# Reading a Binder Mutation by Mutation: Ester Cyclase from Natrialbaceae

The target is an ester cyclase from Natrialbaceae.

Target sequence: MSGLETEKELAEEFVLAAFEKDDRRTIRRMLTSDALVYTPNVPGPGLDVDEFESQILDAFHGAFPDLSIAVESLVSEGATVVCRFTMTGTHEGVFRGIEPSGETVLVTGVVELRLTGSGIADVWQTTDSLALLEQIAAYDHENVRGERGS

Starting binder sequence: SKEAVKEFKKEMREKVEEMKKQASPEKAERMEELYEILMKHLDKAPGKNPPSPEKLQKLMRLIKAYLIGRLREIAQ

Predicted structure:
């Protein structure tokens, strides 16, 4: 177990840097130059670091400036590490076309990393987007003019 | 308020301790770890402004619901 702590520590550091701290310097240092990020929100061959920052991180941090991560599980085998976490935040910016609702959210997410000697080469990232959208849309779109509906 | 957070943590601790008494040692350790993890969300201060009392209460309700569900899952 102790022989795997470095991989688990790297995964936790990456997740916190990306989704809580918004620490782009640390993210870029940890990823290899050719690293790709895969996410259900953007089908295709994967996002490079510039696209990951602009399409995923800017969207999350723009909409939820107070993101907080608590790591629930870390599993390592070979060069692969999986991190499952809870994420909280307050919806204070536009997210997927939804105007800030002020709602507080709590969702789960998972990041799977493939590690190499030169850094993180692949990232599989998902957040429970259905739960997230339900919490900001179901709680808030009924507040229009103080009544149900529109 | 800081007092509301303290009282909430006490309430959650009591629920976790009750569940741990009925659980195997391995499950009890998982329950304890879950408690510690989730309470970290209440220990972090976003930005320079504390959350409004309303936002704090919403967060506590979400944490409680998630904790209770996960405790039941671990207990099975």
């Amino acid at each position: 177990m102790s022989g795997l702590e470095t991989e688990k520590e790297l995964a936790e550091e990456f997740v916190l840097a990306a989704f809580e701290k918004d620490d782009r310097r640390t993210i870029r240092r940890m990823l290899t130059s050719d690293a790709l990020v895969y996410t259900p929100n953007v089908p295709g061959p994967g996002l490079d670091v510039d696209e990951f920052e602009s399409q995923i991180l800017d969207a999350f941090h723009g909409a939820f400036p107070d993101l907080s991560i608590a790591v629930e599980s870390l599993v390592s085998e070979g060069a692969t590490v999986v991190c499952r976490f809870t994420m909280t935040g307050t919806h204070e910016g536009v997210f997927r076309g939804i105007e800030p609702s002020g709602e507080t959210v709590l969702v789960t997410g998972v990041v799977e990393l493939r590690l190499t000697g030169s850094g993180i080469a692949d990232v599989w990232q998902t957040t429970d987007s259905l739960a997230l959208l339900e919490q900001i849309a179901a709680y808030d779109h009924e507040n229009v003019r103080g009544e149900r509906g529109s | 308020s800081k007092e509301a957070v303290k009282e909430f943590k006490k309430e959650m601790r009591e629920k976790v301790e009750e569940m741990k008494k009925q659980a195997s040692p391995e499950k009890a350790e998982r329950m304890e770890e879950l408690y510690e993890i989730l309470m970290k969300h209440l220990d972090k201060a976003p930005g320079k402004n504390p959350p409004s009392p309303e936002k704090l209460q919403k967060l506590m309700r979400l944490i409680k619901a998630y904790l209770i569900g996960r405790l039941r899952e671990i207990a099975q």

Nothing here was tested at the bench: the structures and the effects of mutations alike are computed by a structure prediction model.

## 1. L62F

Should the L62F mutant, altered in the binder's third helix, be considered a downgrade from the starting design, the best design so far? Yes, it is a predicted downgrade, and the starting design stays in place. Binder Leu62 packs against Thr104, Val105 and Leu106 on a strand of the target. With Phe62 the model no longer settles on a position it trusts, so no new contacts can be read. Phenylalanine is larger than leucine, and the space here may be too tight for it.

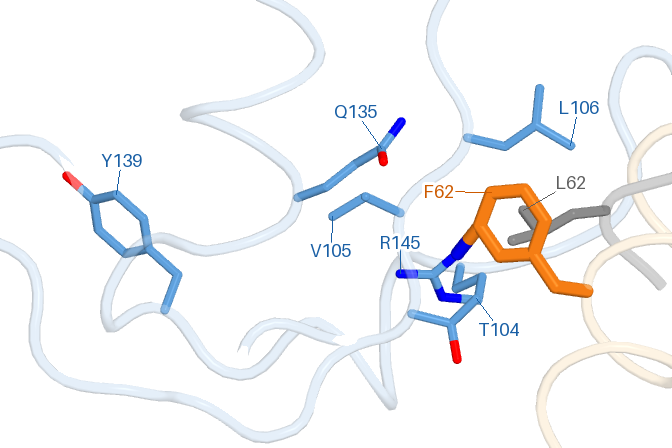
L62F, with the old side chain in gray, the new one in orange and target residues, including Thr104, Val105 and Leu106, in blue. Dashes in these pictures mark polar contacts in a single prediction; some don't hold up in repeat predictions, and the text doesn't count them.

## 2. I37L, K55H and R70Y

Is a mutant carrying I37L, K55H and R70Y together likely to make the binder stickier toward the target? No, it is predicted to be less sticky, and it is set aside. In the best design so far, Ile37 on helix 2 packs against target Ala70, Val71 and Glu72. On helix 3, Lys55 packs on target Thr90 and pairs with the acidic Glu92, while Arg70 forms a salt bridge with Glu72. None of the three replacements has a reliable modelled position. R70Y removes a positive charge that faces an acid, which may hurt, but the trio cannot be untangled from this mutant alone.

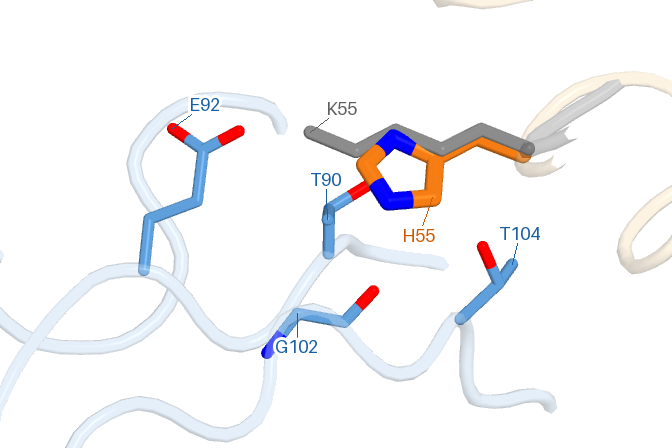
K55H, laid onto the earlier design's pose, with target residues Thr90, Glu92, Gly102 and Thr104.

## 3. I37L

What does I37L do on its own to how well the binder recognises the target? Recognition is predicted to suffer, and the mutation is not kept. The isoleucine it replaces lies against target Ala70, Val71 and Glu72; the leucine has no dependable placement. Both side chains are nonpolar and equal in size, differing only in where they branch. Shape may therefore matter here, though the contacts alone cannot show it.

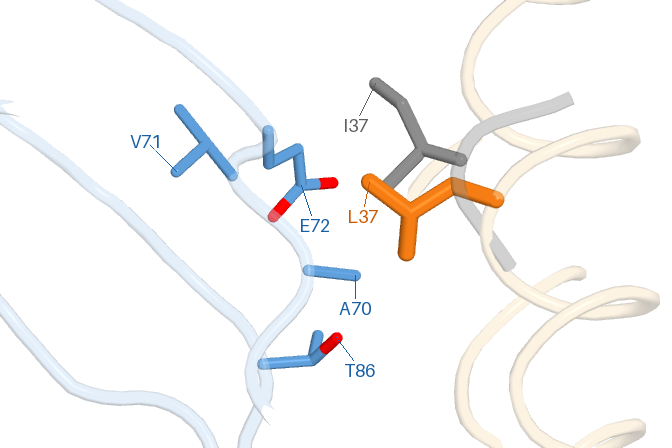
I37L, with target residues Ala70, Val71, Glu72 and Thr86.

## 4. H41N, K55N and I63Y

Would H41N on helix 2, combined with K55N and I63Y on helix 3, count as a downgrade from the best design so far? Yes, the model expects a downgrade, and the mutant goes no further. His41 is a busy residue: it hydrogen-bonds to target Ser68, Thr86 and Thr88 and packs along the strands from Ser68 to Ala70 and at Met87 and Thr88. Lys55 holds Thr90 and Glu92, whereas Ile63 only grazes Leu106. The new side chains cannot be placed with confidence. Asparagine is smaller than histidine and still polar, so it may be a poor substitute for that packing, but the other two mutations could share the blame.

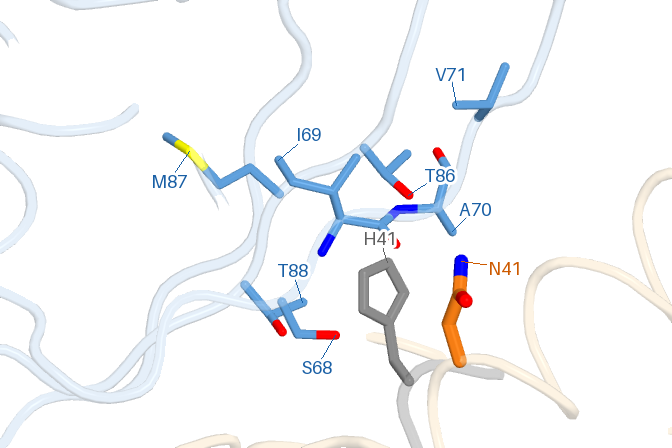
H41N, laid onto the earlier design's pose, with target residues including Ser68, Ala70, Thr86 and Thr88.

## 5. K58M, L62F and Y66K

Three mutations now fall along helix 3: K58M, L62F and Y66K. Are they likely to make the binder stickier? No, less sticky, by the model's estimate, so the best design so far is unchanged. Before the change, Lys58 forms a salt bridge with target Glu103, Leu62 packs on Thr104, Val105 and Leu106, and Tyr66 hydrogen-bonds to Glu72 while resting on Thr86, Leu106 and Thr108. Afterwards, none of the three positions can be read reliably. L62F was already unfavourable alone; losing the aromatic ring at 66 may add to the damage, but this mutant does not separate the effects.

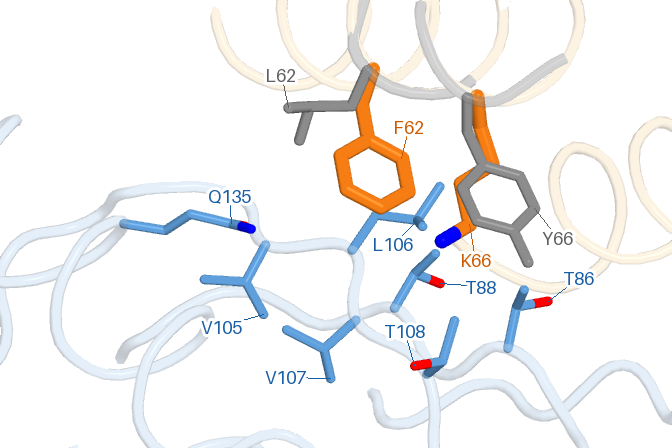
L62F and Y66K, laid onto the earlier design's pose, with target residues including Thr86, Val105, Leu106 and Thr108.

## 6. N49K and K55Q

How do N49K, in the loop before helix 3, and K55Q, near the start of that helix, affect recognition of the target? Recognition is predicted to improve, and both mutations are carried forward. Residue 49 has no lasting contact with the target either before or after. Gln55 keeps the packing on Thr90 but gives up lysine's salt bridge with Glu92, while His41 gains packing on Thr86. A lost salt bridge does not explain a gain, and the two mutations were not tried apart, so the cause stays open.

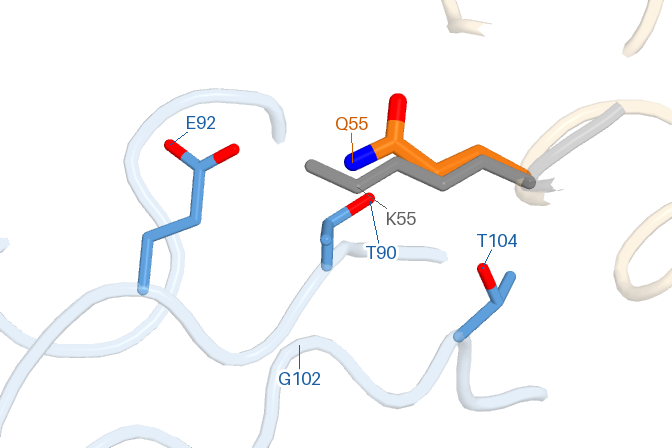
K55Q, with target residues Thr90, Glu92, Gly102 and Thr104.

## 7. L38Q

Is the L38Q mutant, changed in the middle of helix 2, a downgrade from the best design so far? No, it is a predicted upgrade and becomes the new best. Leu38 merely brushes target Thr86, but Gln38 hydrogen-bonds to both Glu72 and Thr86. Nearby, His41 gains a hydrogen bond to the backbone of Ser68 while losing its contacts with Thr86, and Ile37 no longer packs on Ala70. A polar side chain probably suits these polar neighbours better than a greasy one.

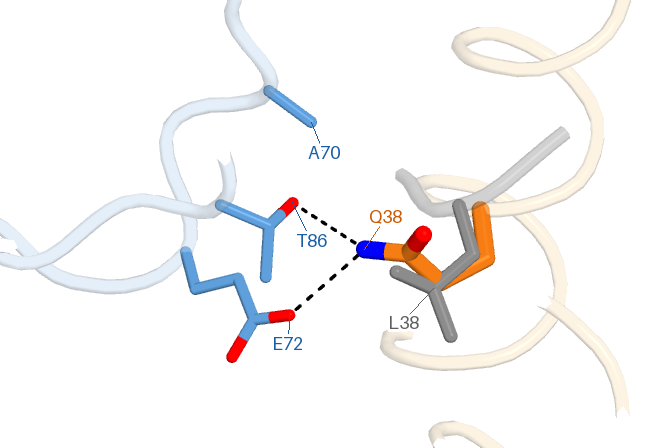
L38Q, with target residues Ala70, Glu72 and Thr86.

## 8. K15E, Q38L, A45V and K58R

Take K15E on helix 1, Q38L and A45V on helix 2, and K58R on helix 3. Is this mutant likely to be stickier? No, it is predicted to be much less sticky, and it is dropped. Leu38 loses the hydrogen bonds to target Glu72 and Thr86. Arg58 swaps lysine's salt bridge with Glu103 for a hydrogen bond to the backbone of Gly102. Lys44 also loses its salt bridge with Glu20 and its hydrogen bond to the backbone of Ile69. Residue 15 has no steady contact, and Ala45's light touches disappear with valine. The return to a nonpolar residue at 38 likely contributes, but the shares cannot be divided.

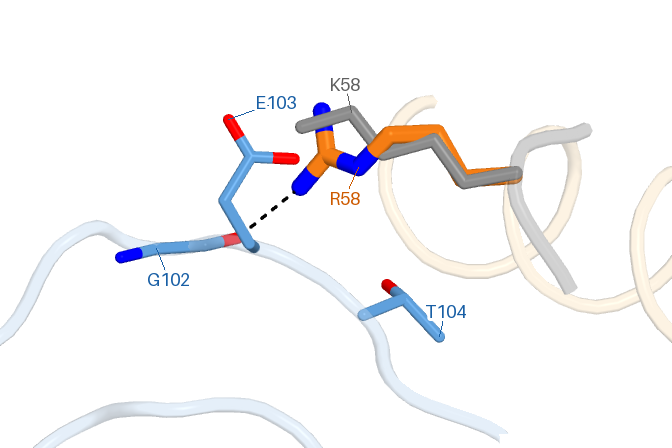
K58R, with target residues Gly102, Glu103 and Thr104.

## 9. L71F

What is the effect of L71F, near the end of helix 3, on how well the binder recognises the target? Recognition looks essentially the same in the prediction, and the best design so far is kept. Neither Leu71 nor Phe71 holds a steady contact with the target. His41 loses hydrogen bonds to Thr88 and to the backbone of Ser68, and the contacts do not explain why this costs so little.

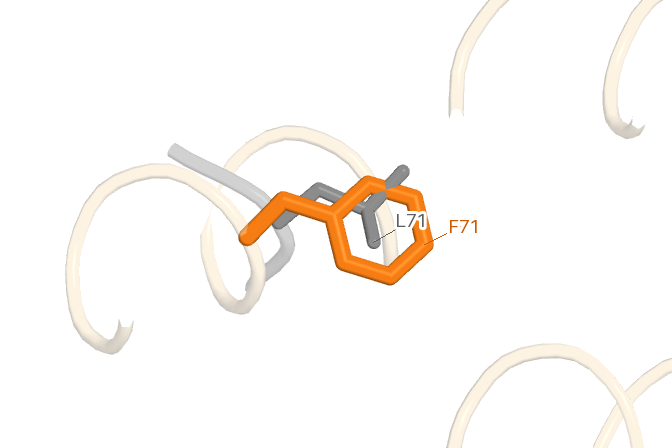
L71F, with no target residue close enough to be drawn.

## 10. Q55M and Y66Q

Should a mutant with Q55M and Y66Q, both on helix 3, be considered a downgrade? Yes, and a large one by prediction, so it is left behind. Gln55 has only light contact with target Thr90, Glu92 and Thr104. Tyr66 does far more, hydrogen-bonding to Glu72 and packing on Glu72, Thr86, Leu106 and Thr108. Neither replacement can be positioned with confidence. Glutamine has no aromatic ring to fill tyrosine's place, a plausible reason for the loss, though Q55M is not ruled out.

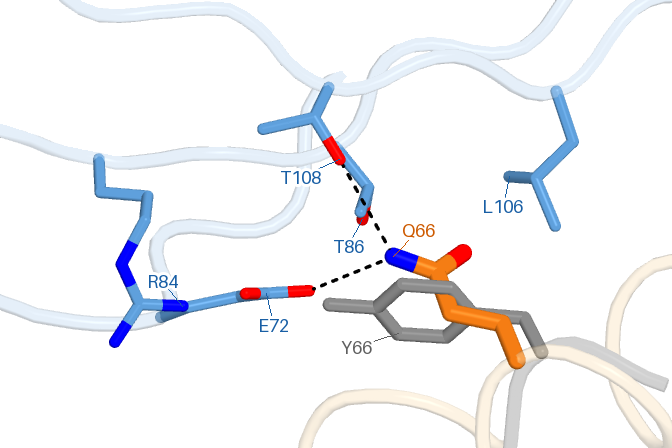
Y66Q, with target residues Glu72, Arg84, Thr86, Leu106 and Thr108.

## 11. P46V

Is P46V, at the end of helix 2, likely to make the binder stickier toward the target? Yes, likely stickier according to the model, and the mutant becomes the best design so far. Residue 46 makes no steady contact itself, before or after. Its neighbours change instead: His41 packs on target Thr86, Lys44 packs on Glu20, and Lys48 hydrogen-bonds to the backbone of Glu20. Proline fits poorly inside helices, so valine may let this stretch settle better.

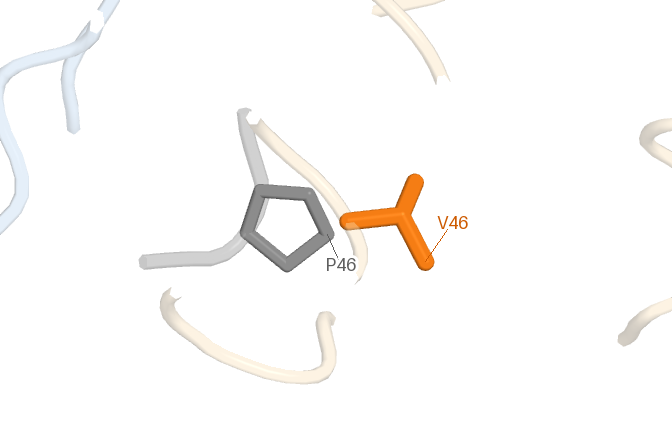
P46V, with no target residue close enough to be drawn.

## 12. I37M and H41Y

How do I37M and H41Y, both on helix 2, change recognition? Recognition is predicted to suffer badly, and the pair is discarded. Beforehand, Ile37 packs on target Glu72, and His41 combines hydrogen bonds to Ser68 and Thr88 with packing from Ser68 to Ala70 and from Thr86 to Thr88. Met37 and Tyr41 have no trustworthy placement. Tyrosine is bulkier than histidine and may crowd the site, but I37M could be equally responsible.

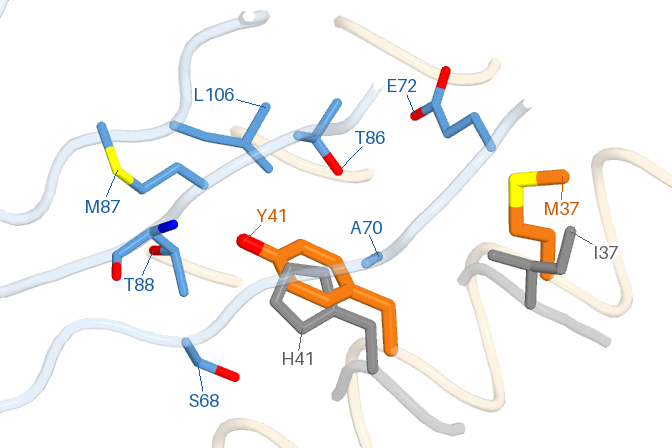
H41Y and I37M, with target residues including Ser68, Ala70, Glu72, Thr86 and Thr88.

## 13. R30E, E54A and I63M

Would R30E on helix 2, with E54A and I63M on helix 3, be a downgrade from the best design so far? No, the model predicts an upgrade, and all three mutations are carried forward. Residues 30 and 54 have no steady target contact in either version. Ile63 hardly reaches target Leu106, whereas Met63 packs on it. Gln55 also gains a side-chain hydrogen bond to the backbone of Gly102 and a bond from its own backbone to Thr104, while Leu62 stops packing on Thr104. The nonpolar match between Met63 and Leu106 may help, but the mutations were not separated.

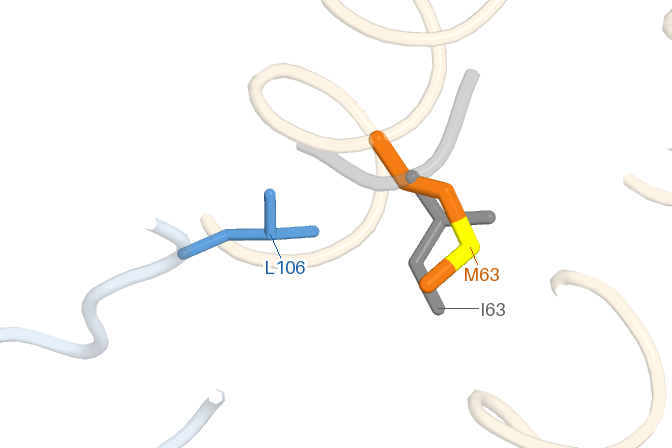
I63M, with target residue Leu106.

## 14. K10A, H41L, P51L and Q57A

Is a mutant with K10A on helix 1, H41L on helix 2, P51L in the loop and Q57A on helix 3 likely to be stickier? Yes, it is predicted to be stickier, and it becomes the best design so far. Leu41 gives up all of histidine's hydrogen bonds but still packs on target Ser68, Ile69, Ala70 and Thr88. Leu51 packs on Thr104, where Pro51 had no steady contact. Lys49 now forms a salt bridge with Asp66, and Lys48 hydrogen-bonds to Ser68. Residues 10 and 57 stay clear of the target. Leucine's nonpolar side chain plausibly suits Ile69 and Ala70, but no single mutation can claim the gain.

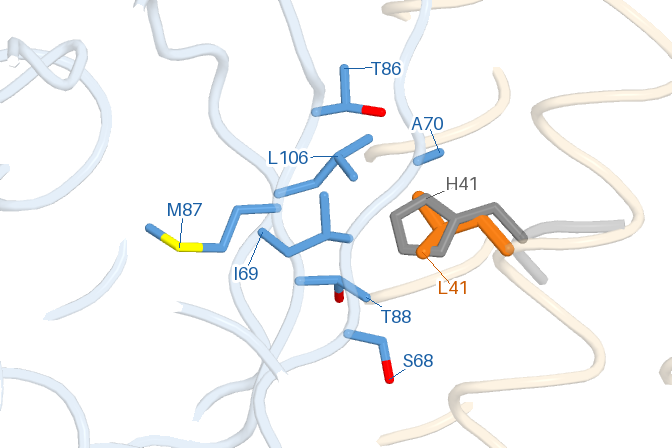
H41L, with target residues including Ser68, Ile69, Ala70 and Thr88.

## 15. L41Q, K48R, L51Y and Y66H

What happens to recognition with L41Q and K48R on helix 2, L51Y in the loop and Y66H on helix 3? It is predicted to suffer, and the best design so far stands. Gln41 gains hydrogen bonds to target Thr86 and the backbone of Ser68 but loses packing on Ser68 and Ile69. Arg48 keeps only the bond to the backbone of Leu67, dropping lysine's contacts with Asp66 and Ser68. Tyr51 still packs on Thr104, and His66 keeps its bond to Glu72 but no longer reaches Thr108. Trading nonpolar packing for polar contacts at 41 may be a poor exchange, though four mutations share the result.

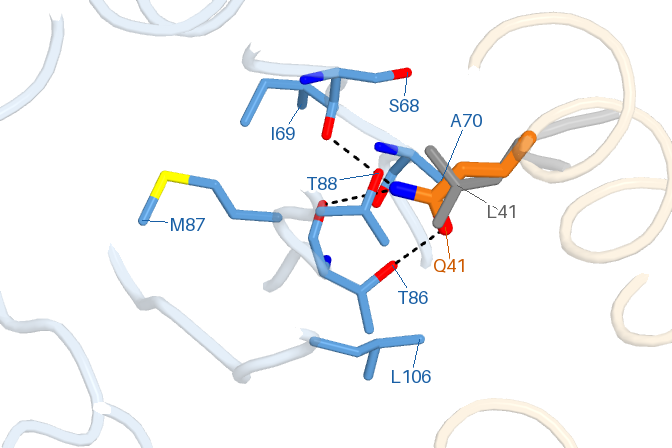
L41Q, with target residues including Ser68, Ile69, Ala70, Thr86 and Thr88.

## 16. L41F

Is L41F alone, on helix 2, a downgrade from the best design so far? Yes, a downgrade by prediction, and leucine stays. Phe41 keeps all of leucine's packing and adds Thr86 and Met87. Yet Lys44 stops packing on target Ser68, Lys48 loses its hydrogen bond to Ser68, and Lys49 loses its salt bridge with Asp66. The larger ring may disturb these neighbours, so broader contact at one position need not mean a better interface.

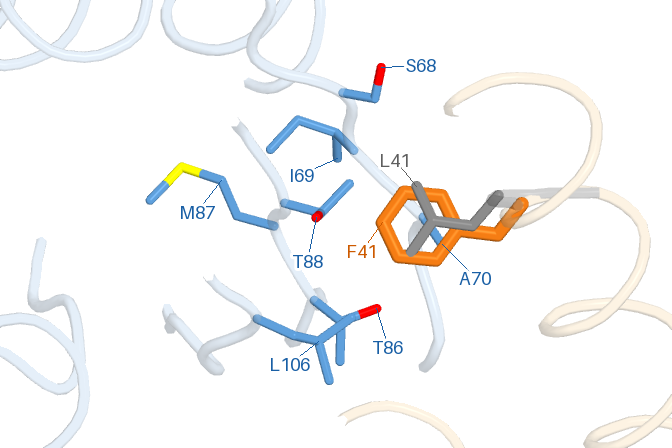
L41F, with target residues including Ser68, Ala70, Thr86, Met87 and Thr88.

## What this target wants from a binder

The best design overall is the mutant from section 14, predicted to be far better than the starting binder.

Final binder sequence: SKEAVKEFKAEMREKVEEMKKQASPEKAEEMEELYEIQMKLLDKAVGKKPLSPAQLAKLMRLMKAYLIGRLREIAQ

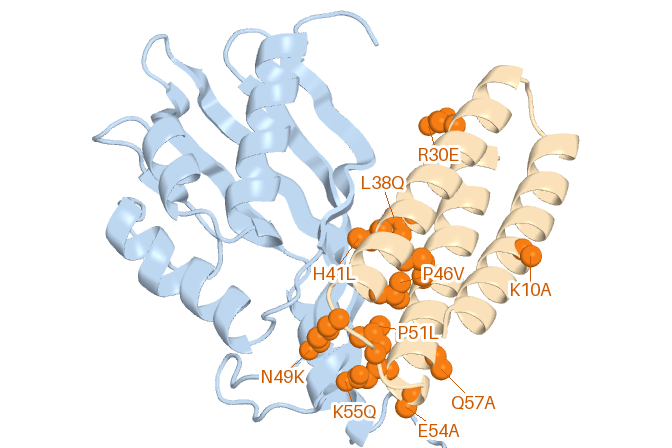
The whole final complex, with the target in pale blue, the binder in pale orange and the side chains that differ from the start as orange spheres.

On helix 2, the predictions favor isoleucine at 37 and a polar glutamine at 38, beside target Glu72 and Thr86. Position 41 appears to want a nonpolar side chain of modest size: phenylalanine is worse on its own, while the results for asparagine, tyrosine and glutamine come from combined mutations. Valine is favored over proline at 46, even without touching the target.

Positive charge suits the acidic patches. Lys44 meets Glu20, Lys48 lies by Asp66, Lys49 pairs with Asp66 and Glu92, and Lys58 pairs with Glu103. Arg70 pairs with Glu72 despite sitting near the like-charged Arg84. Swapping lysine for arginine at 48 or 58 came only in losing combinations, so caution is reasonable.

Along helix 3, leucine is favored over phenylalanine at 62, beside Val105 and Leu106. Tyrosine is the safest choice at 66, where lysine, glutamine and histidine all appeared in weaker mutants, though never alone. Glutamine at 55, methionine at 63 and leucine at 51 belong to improved designs, but their separate worth is unresolved.

Above all, the predictions advise against adding bulk at 41 or 62, and against judging a mutation only by the contacts its own side chain gains.